The target is a GrpB family protein from Bacillaceae.

Target sequence: MKKKIEIVPYRTSWEEDFQTEKKTIDLLLQEKAAIYHIGSTSIPNMFAEPIIDMMIVVKSLKKFDEYSDVLLTLGYEQMGDQCNQDRRFFIKCDEKCSFHIQVYAEGNTAIERNIAFREYMIAHTDQAIEYIKLKKELVKNNPKSKEEYKRGRKEFIDDIDQKAGEWKK

Starting minibinder sequence: MSIQATLDFFRDNGLSGDALISLLLFWAFYEDMEDPEERRQAMVERAADYVSEDEAEELADRLLELARQQ

In silico complex, binder last:
């Protein structure tokens, strides 16, 4: 039986969990990559699934592939992304929360987009409220479908990404 | 209750910065909670991170009364 999607209040422990995981990954990658906390758990006071989204920025994905197995030693599983050869995606599930890693090479526009999304949502409380309401409606309508939850958020996220891009100019 | 009315309420009660944003988002999240006492208690627990327990109780009571008048 699939579990119901859980949207919970912001926890300051999410930043601590991110920093702890980042420190371990930094050591394993010999501190040669930039690592960012992104997504909803990186936005103070936001309500979110307890999923710590991390973005790792490397110089080359091809070079990264030569040593990416170090993430497997931490319990990560690499996920397929047939339509996007410009990133790597890893998931680790923990009793307390899940970790999701997206890896991009320098120059990928997703990097600035992810950073700007966080900054924009922190600066625009009205949009944070709209996102919370959207999340609750999506879970109410499809409480056990992560696919529908992700799909239902796409238009909002795309709109915020556009606004955040213009705002940062 | 409108976002602006809620914001004004928290400001009028001396809340600003992170506390104001936190309580505003928290109140919005529970807007559809059917049991007013559960919403009240949730607000008390969240507000107690920023004010005394007695102040949190009073704040929650006033906020619920304001929302009921809407």
């Amino acid at each position: 039986m699939k579990k119901k999607i859980e949207i919970v209040p912001y926890r300051t422990s999410w930043e601590e969990d991110f920093q702890t995981e980042k420190k371990t990954i930094d050591l394993l990658l010999q501190e040669k990559a930039a690592i960012y906390h992104i997504g909803s758990t990186s936005i103070p006071n936001m309500f979110a699934e307890p999923i710590i989204d991390m973005m790792i920025v490397v110089k080359s994905l091809k070079k990264f592939d030569e040593y990416s197995d170090v993430l497997l030693t931490l319990g990560y599983e690499q996920m397929g992304d047939q339509c996007n050869q410009d990133r790597r995606f890893f998931i680790k599930c923990d009793e307390k929360c899940s970790f999701h890693i997206q890896v991009y090479a320098e120059g990928n526009t997703a990097i600035e987009r992810n950073i700007a999304f966080r900054e924009y949502m922190i600066a625009h409380t009205d949009q944070a409220i709209e996102y919370i309401k959207l999340k609750k409606e999506l879970v109410k309508n499809n409480p056990k479908s992560k696919e529908e939850y992700k799909r239902g958020r796409k238009e909002f996220i795309d709109d915020i990404d556009q606004k955040a891009g213009e705002w940062k100019k | 209750m409108s976002i602006q009315a809620t914001l004004d309420f928290f400001r009028d009660n001396g809340l600003s910065g992170d506390a104001l944003i936190s309580l505003l988002l928290f109140w919005a999240f529970y807007e559809d909670m059917e049991d007013p006492e559960e919403r009240r208690q949730a607000m008390v627990e969240r507000a107690a991170d920023y004010v005394s327990e007695d102040e949190a109780e009073e704040l929650a009571d006033r906020l619920l009364e304001l929302a009921r008048q809407q």

All structures and binding effects described here are computed predictions, and none has been measured.

What happens when the binder takes L7R and F26T together? L7, in helix 1, has no steady contact with the target, while F26, in helix 2, rests against the target's P9 and F47. Predicted affinity rises sharply, and this variant becomes the baseline. R7 makes no lasting contact either, and T26 keeps only F47. The binder's Y30 now reaches F47 too, while its L24 eases off the target's I129. A smaller residue at 26 may let helix 2 settle differently, but the effects of the two mutations cannot be separated.

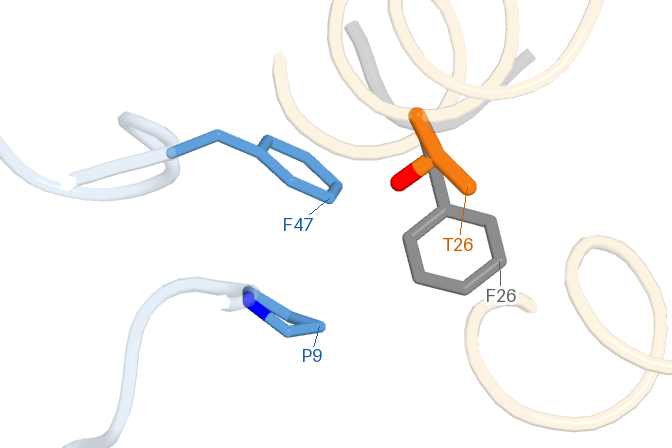
F26T beside the target's P9 and F47, with the old side chain in gray, the new one in orange and target residues in blue. These views use one predicted model apiece and draw its polar contacts as dashes; the description keeps to bonds found in a majority of the models.

How does the larger ring of F29W fare? The binder's F29 sits among the target's I7, F47, I132 and K136, and its backbone hydrogen bonds to K136. The mutation is predicted to be tolerated, with no real change in binding, so the baseline keeps F29. Tryptophan preserves all those contacts. The binder's A28 and D32 add contacts with K136 while its L25 loses the target's I129, so gains and losses may cancel.

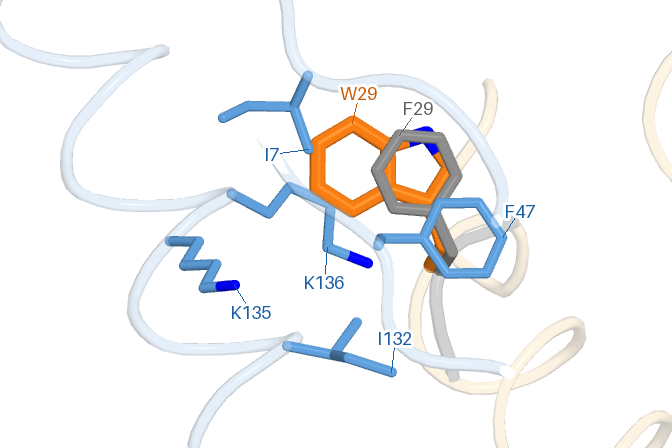
F29W among the target's I7, F47, I132 and K136.

What about F29L with D32N? This replaces the same ring and neutralizes the binder's D32, a loop residue that forms a salt bridge with the target's K136. The variant is a far poorer predicted binder, and it cannot be placed reliably on the target. Leucine offers less surface than phenylalanine and asparagine cannot form a salt bridge, so either loss could be responsible.

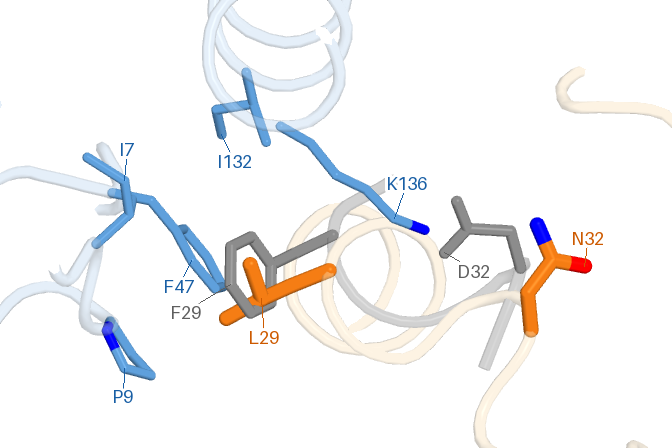
F29L and D32N with the target's I7, F47, I132 and K136.

Where do L25K and A42L lead? The binder's L25, in helix 2, nestles against the target's N45, A128, I129 and I132, whereas A42, in helix 3, has no regular partner on the target. Predicted affinity falls steeply, and no clear binding arrangement emerges. The likelier cause is lysine, which would bring a charge onto a mostly nonpolar patch, although this pair alone cannot show that.

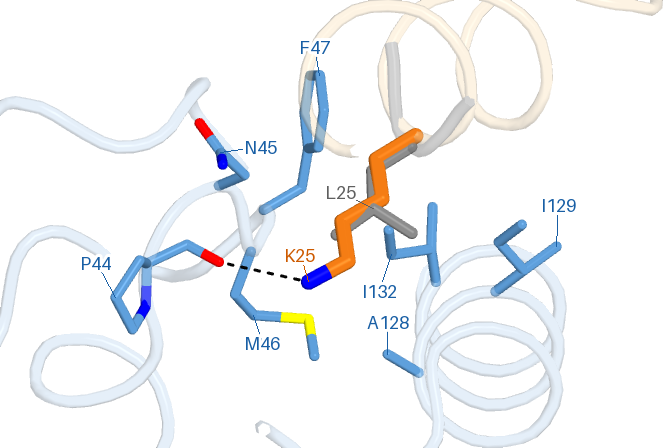
L25K beside the target's N45, A128, I129 and I132.

How does helix 2 respond to L24Y and A28E? The binder's L24 only grazes the target's T125 and I129, and its A28 lies against I129. Together the mutations are predicted to be very damaging, leaving the binder's position uncertain. Both add bulk near I129, and glutamate adds a charge beside that hydrophobic side chain, so crowding or charge burial may be at work.

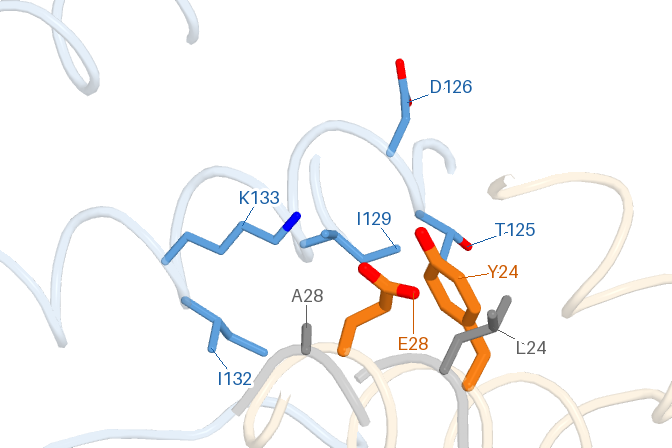
L24Y and A28E, overlaid on the baseline's pose, near the target's T125, D126, I129 and K133.

What does L25K do by itself? The binder keeps A42 this time, and only the leucine facing the target's N45, A128, I129 and I132 changes. Predicted affinity is far lower, again with no dependable bound structure. L25K is therefore enough to cause a large loss without A42L, probably because lysine's charged tip must shed water to fit where leucine sits.

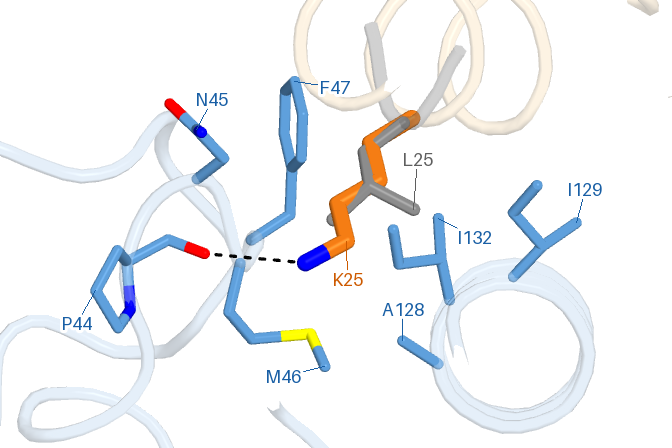
L25K as a single mutation, with the target's N45, F47, A128, I129 and I132.

What if two leucines go in, as A28L and Y30L? In the baseline, the binder's A28 touches the target's I129, and its Y30 leans on the target's F47. The pair is predicted to diminish binding greatly, and the modelled complex is too uncertain to show new contacts. Position 28 may have room only for a small side chain, which would also fit the A28E variant, but neither mutation there is tested alone.

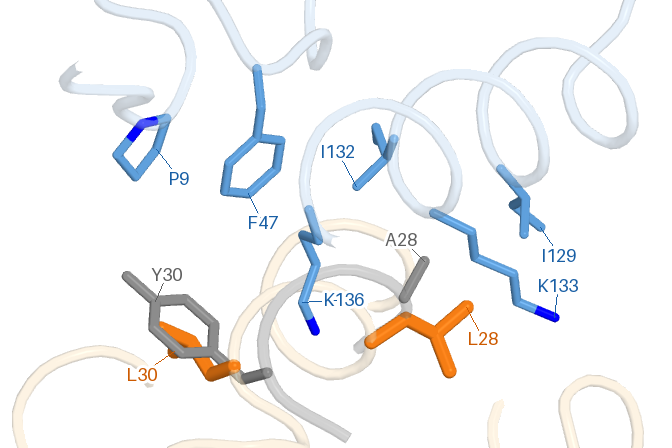
A28L and Y30L with the target's P9, F47, I129 and K133.

What comes of trimming a side chain with L24A? The binder's L24 makes only glancing contact with the target's T125 and I129. Predicted affinity falls a long way, and the binder finds no convincing placement. Such light contacts do not explain the result. The leucine may support the binder's own fold or shelter the edge of the interface from water.

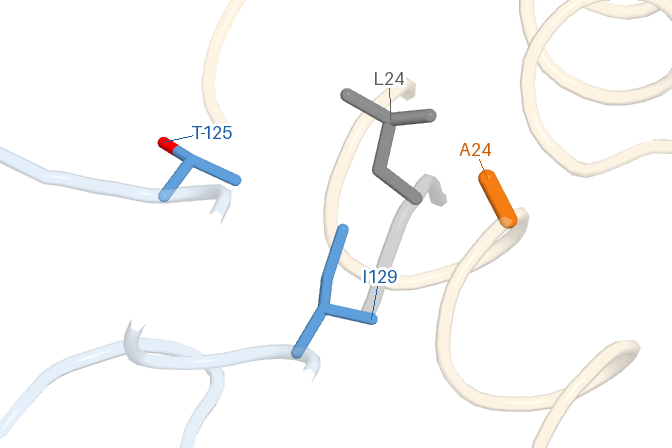
L24A next to the target's T125 and I129.

How do I3S and L25Y work out? The binder's I3, in helix 1, lies against the target's D126 and I129, and L25 occupies the patch formed by the target's N45, A128, I129 and I132. This variant is a poorer predicted binder. S3 has no steady contact, while Y25 keeps leucine's partners and adds the target's F47 and T125. The binder's I21 and A28 also pick up the target's T125 and K133, respectively. These additions apparently fail to offset the loss of isoleucine, or the tyrosine itself fits awkwardly.

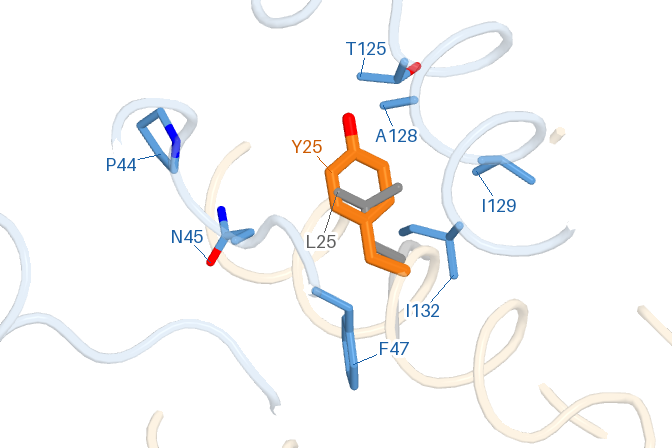
L25Y among the target's N45, F47, T125, A128, I129 and I132.

What is the effect of Y30R? It replaces the binder's tyrosine, which rests on the target's F47, with a long, positively charged side chain. The mutation is predicted to be severely damaging, and no trustworthy bound arrangement results. Arginine may be a poor neighbor for nonpolar F47, and the target's nearby K136 could repel it.

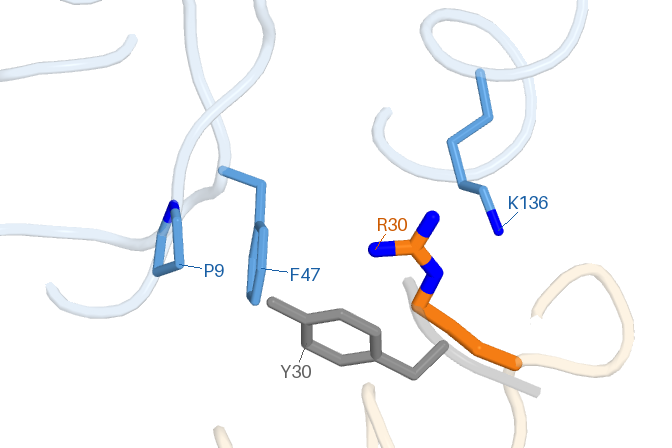
Y30R, overlaid on the baseline's pose, with the target's P9, F47 and K136.

What do two tyrosines, D18Y and F29Y, bring to helix 2? The binder's D18 hydrogen bonds to the target's N45, and F29 fills the space between the target's I7, F47, I132 and K136. Predicted affinity is much lower. Y18 touches N45 without the hydrogen bond. Y29 retains phenylalanine's contacts and adds a hydrogen bond to the backbone of the target's I7, while the binder's T26 loses F47. The cost may lie in the missing bond at 18 or in accommodating a hydroxyl at 29.

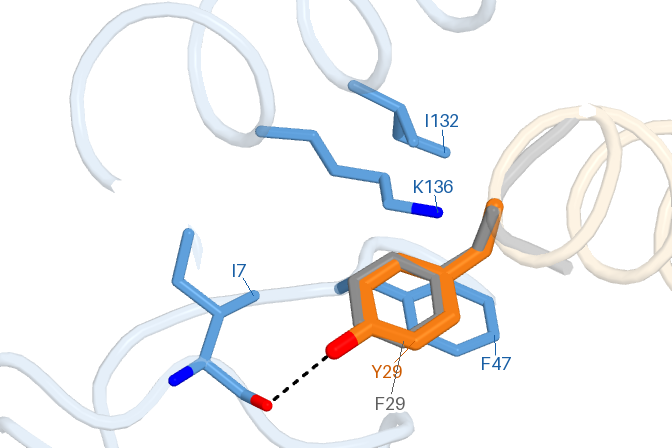
F29Y among the target's I7, F47, I132 and K136.

And F29T on its own? A short, branched side chain replaces the binder's ring against the target's I7, F47, I132 and K136. This is predicted to diminish binding drastically, with no well-defined complex. Threonine is probably too small to span those residues. Since tryptophan is tolerated here, the site appears to favor a large, mostly nonpolar ring.

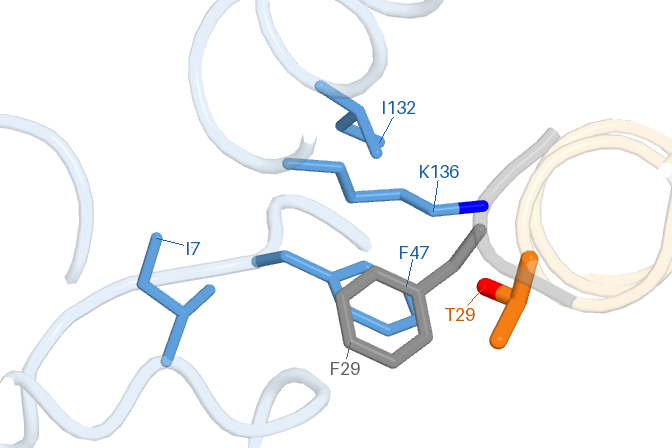
F29T with the target's I7, F47, I132 and K136.

What happens when L25Y is paired with S22H? The binder's S22, in helix 2, touches and hydrogen bonds to the target's N45, and L25 contacts N45 along with the target's A128, I129 and I132. The result is a much poorer predicted binder. H22 still meets N45 but lacks the hydrogen bond. Y25 again adds the target's F47 and T125, and the binder's I21 gains T125, but its I3 loses the target's D126 and I129. Both L25Y variants lack the contacts from position 3, and here the bulky ring may be pushing helix 1 away, though the lost hydrogen bond could matter too.

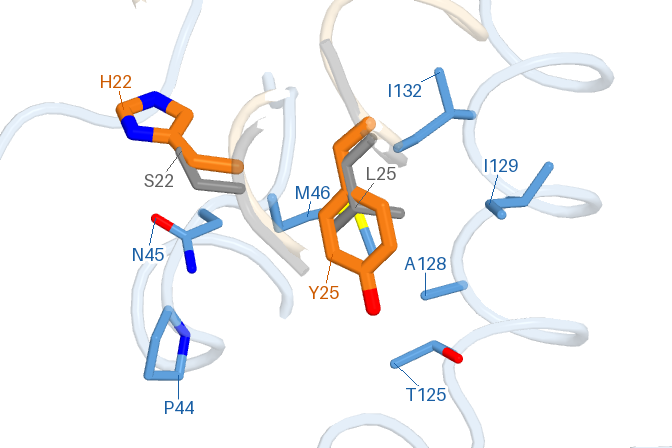
S22H and L25Y near the target's N45, T125, A128, I129 and I132.

Does removing a single carbon with I21V make a difference? The binder's I21, in helix 2, sits against the target's N45. The mutation is predicted to boost binding, and it joins L7R and F26T in the baseline. V21 touches the same N45, so the contacts offer no explanation. Valine may simply fit the available space more comfortably.

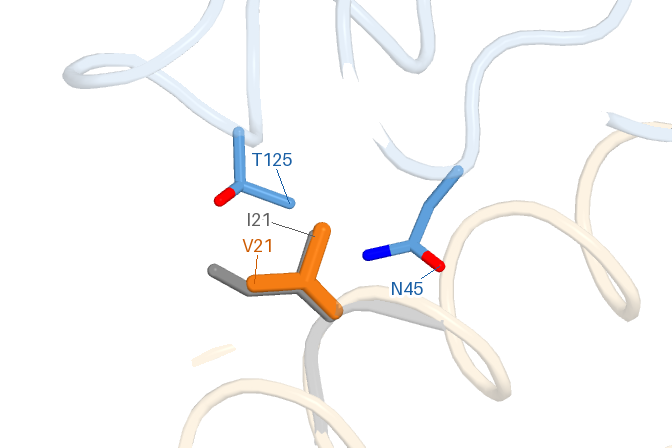
I21V beside the target's N45 and T125.

How does this baseline take D18N and Y30V? The binder's D18 supplies a hydrogen bond to the target's N45, and its Y30 lies on the target's F47. Predicted affinity rises, and both mutations are carried forward. N18 keeps the hydrogen bond, while V30 leaves F47 and only brushes the target's K136. The binder's R7 now forms a salt bridge with the target's D126, which I3 no longer touches. That bridge may contribute, although neither mutation can be credited alone. A ring at 30 is evidently dispensable in this setting, which suggests that Y30R suffers more from what arginine brings than from what is removed.

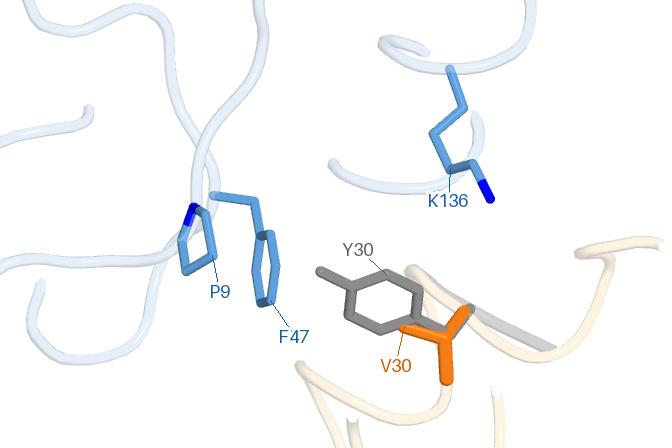
Y30V with the target's P9, F47 and K136.

What does D32P do in the loop after helix 2? The binder's D32 pairs its negative charge with the target's K136. Predicted affinity is lower, so the aspartate stays. P32 scarcely reaches K136, and a salt bridge between the binder's E31 and the target's K133 disappears as well. Proline removes the charge, and its rigid backbone may also shift the neighboring glutamate.

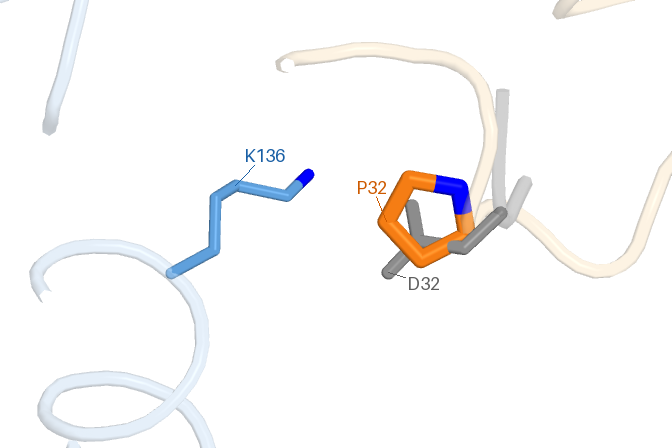
D32P next to the target's K136.

How does V21L compare with the baseline? It lengthens the binder side chain that rests on the target's N45. The mutation is predicted to diminish binding. L21 contacts the target's T125 instead. The binder's I3 and L24 regain the target's D126 and I129, respectively, but its S22 no longer lies snugly against N45 and its L25 loses the target's A128. Leucine seems to shift how helix 2 sits, consistent with valine also outperforming the larger isoleucine.

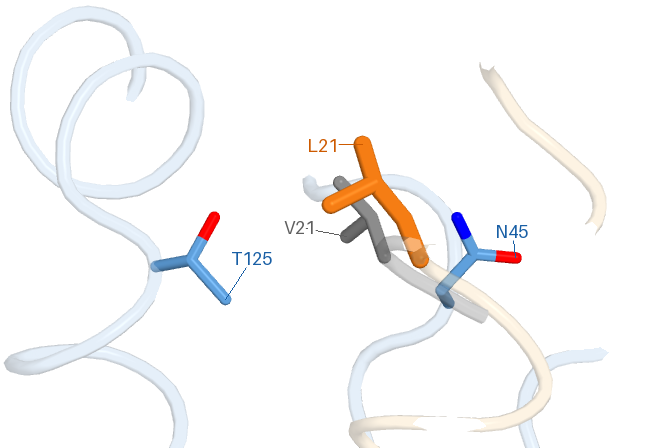
V21L with the target's N45 and T125.

What about the more polar pair V21T and T26N? The binder's V21 contacts the target's N45, and its T26 contacts the target's F47. This variant is a poorer predicted binder, and the baseline stands. T21 only skims the target's N45 and T125, while N26 keeps F47. Threonine resembles valine in shape, so trading a methyl for a hydroxyl may weaken the packing at 21, though T26N could share the blame.

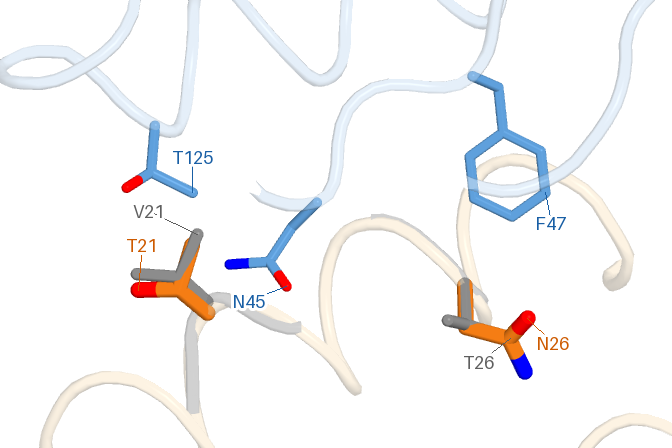
V21T and T26N near the target's N45, F47 and T125.

The best design in the series carries L7R, D18N, I21V, F26T and Y30V. It is a far better predicted binder than the starting design, and its interface is modelled with confidence.

Final minibinder sequence: MSIQATRDFFRDNGLSGNALVSLLLTWAFVEDMEDPEERRQAMVERAADYVSEDEAEELADRLLELARQQ

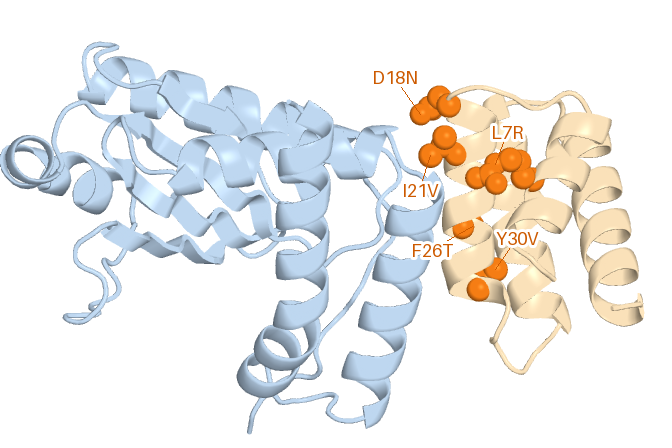
The final complex, with the target in pale blue, the binder in pale orange and the side chains that differ from the start as orange spheres.

For this target, the predictions favor a helix that lays nonpolar side chains across the target's F47, A128, I129 and I132. Binder positions 25 and 29 form the center of that interface. Leucine does best at 25, where lysine is very damaging and both tyrosine variants fall short despite their extra contacts. Position 29 suits phenylalanine or tryptophan. Threonine there is predicted to bind far less well, as are the paired variants containing leucine or tyrosine.

Around that center, the predictions favor compact binder residues: valine at 21 and, on the evidence of paired mutations, threonine at 26, alanine at 28 and valine at 30. Arginine at 30 is best avoided. Smaller is not always better, since L24 matters much more than its light contact suggests, and the best design also keeps I3 against the target's I129.

At the edges, the favored design has a hydrogen-bonding side chain at 18 and a small serine at 22, both facing the target's N45. It also matches charges, with the binder's R7, E31 and D32 meeting the target's D126, K133 and K136, respectively. The predictions favor keeping these polar partners, avoiding proline at 32, and choosing a close fit over added bulk.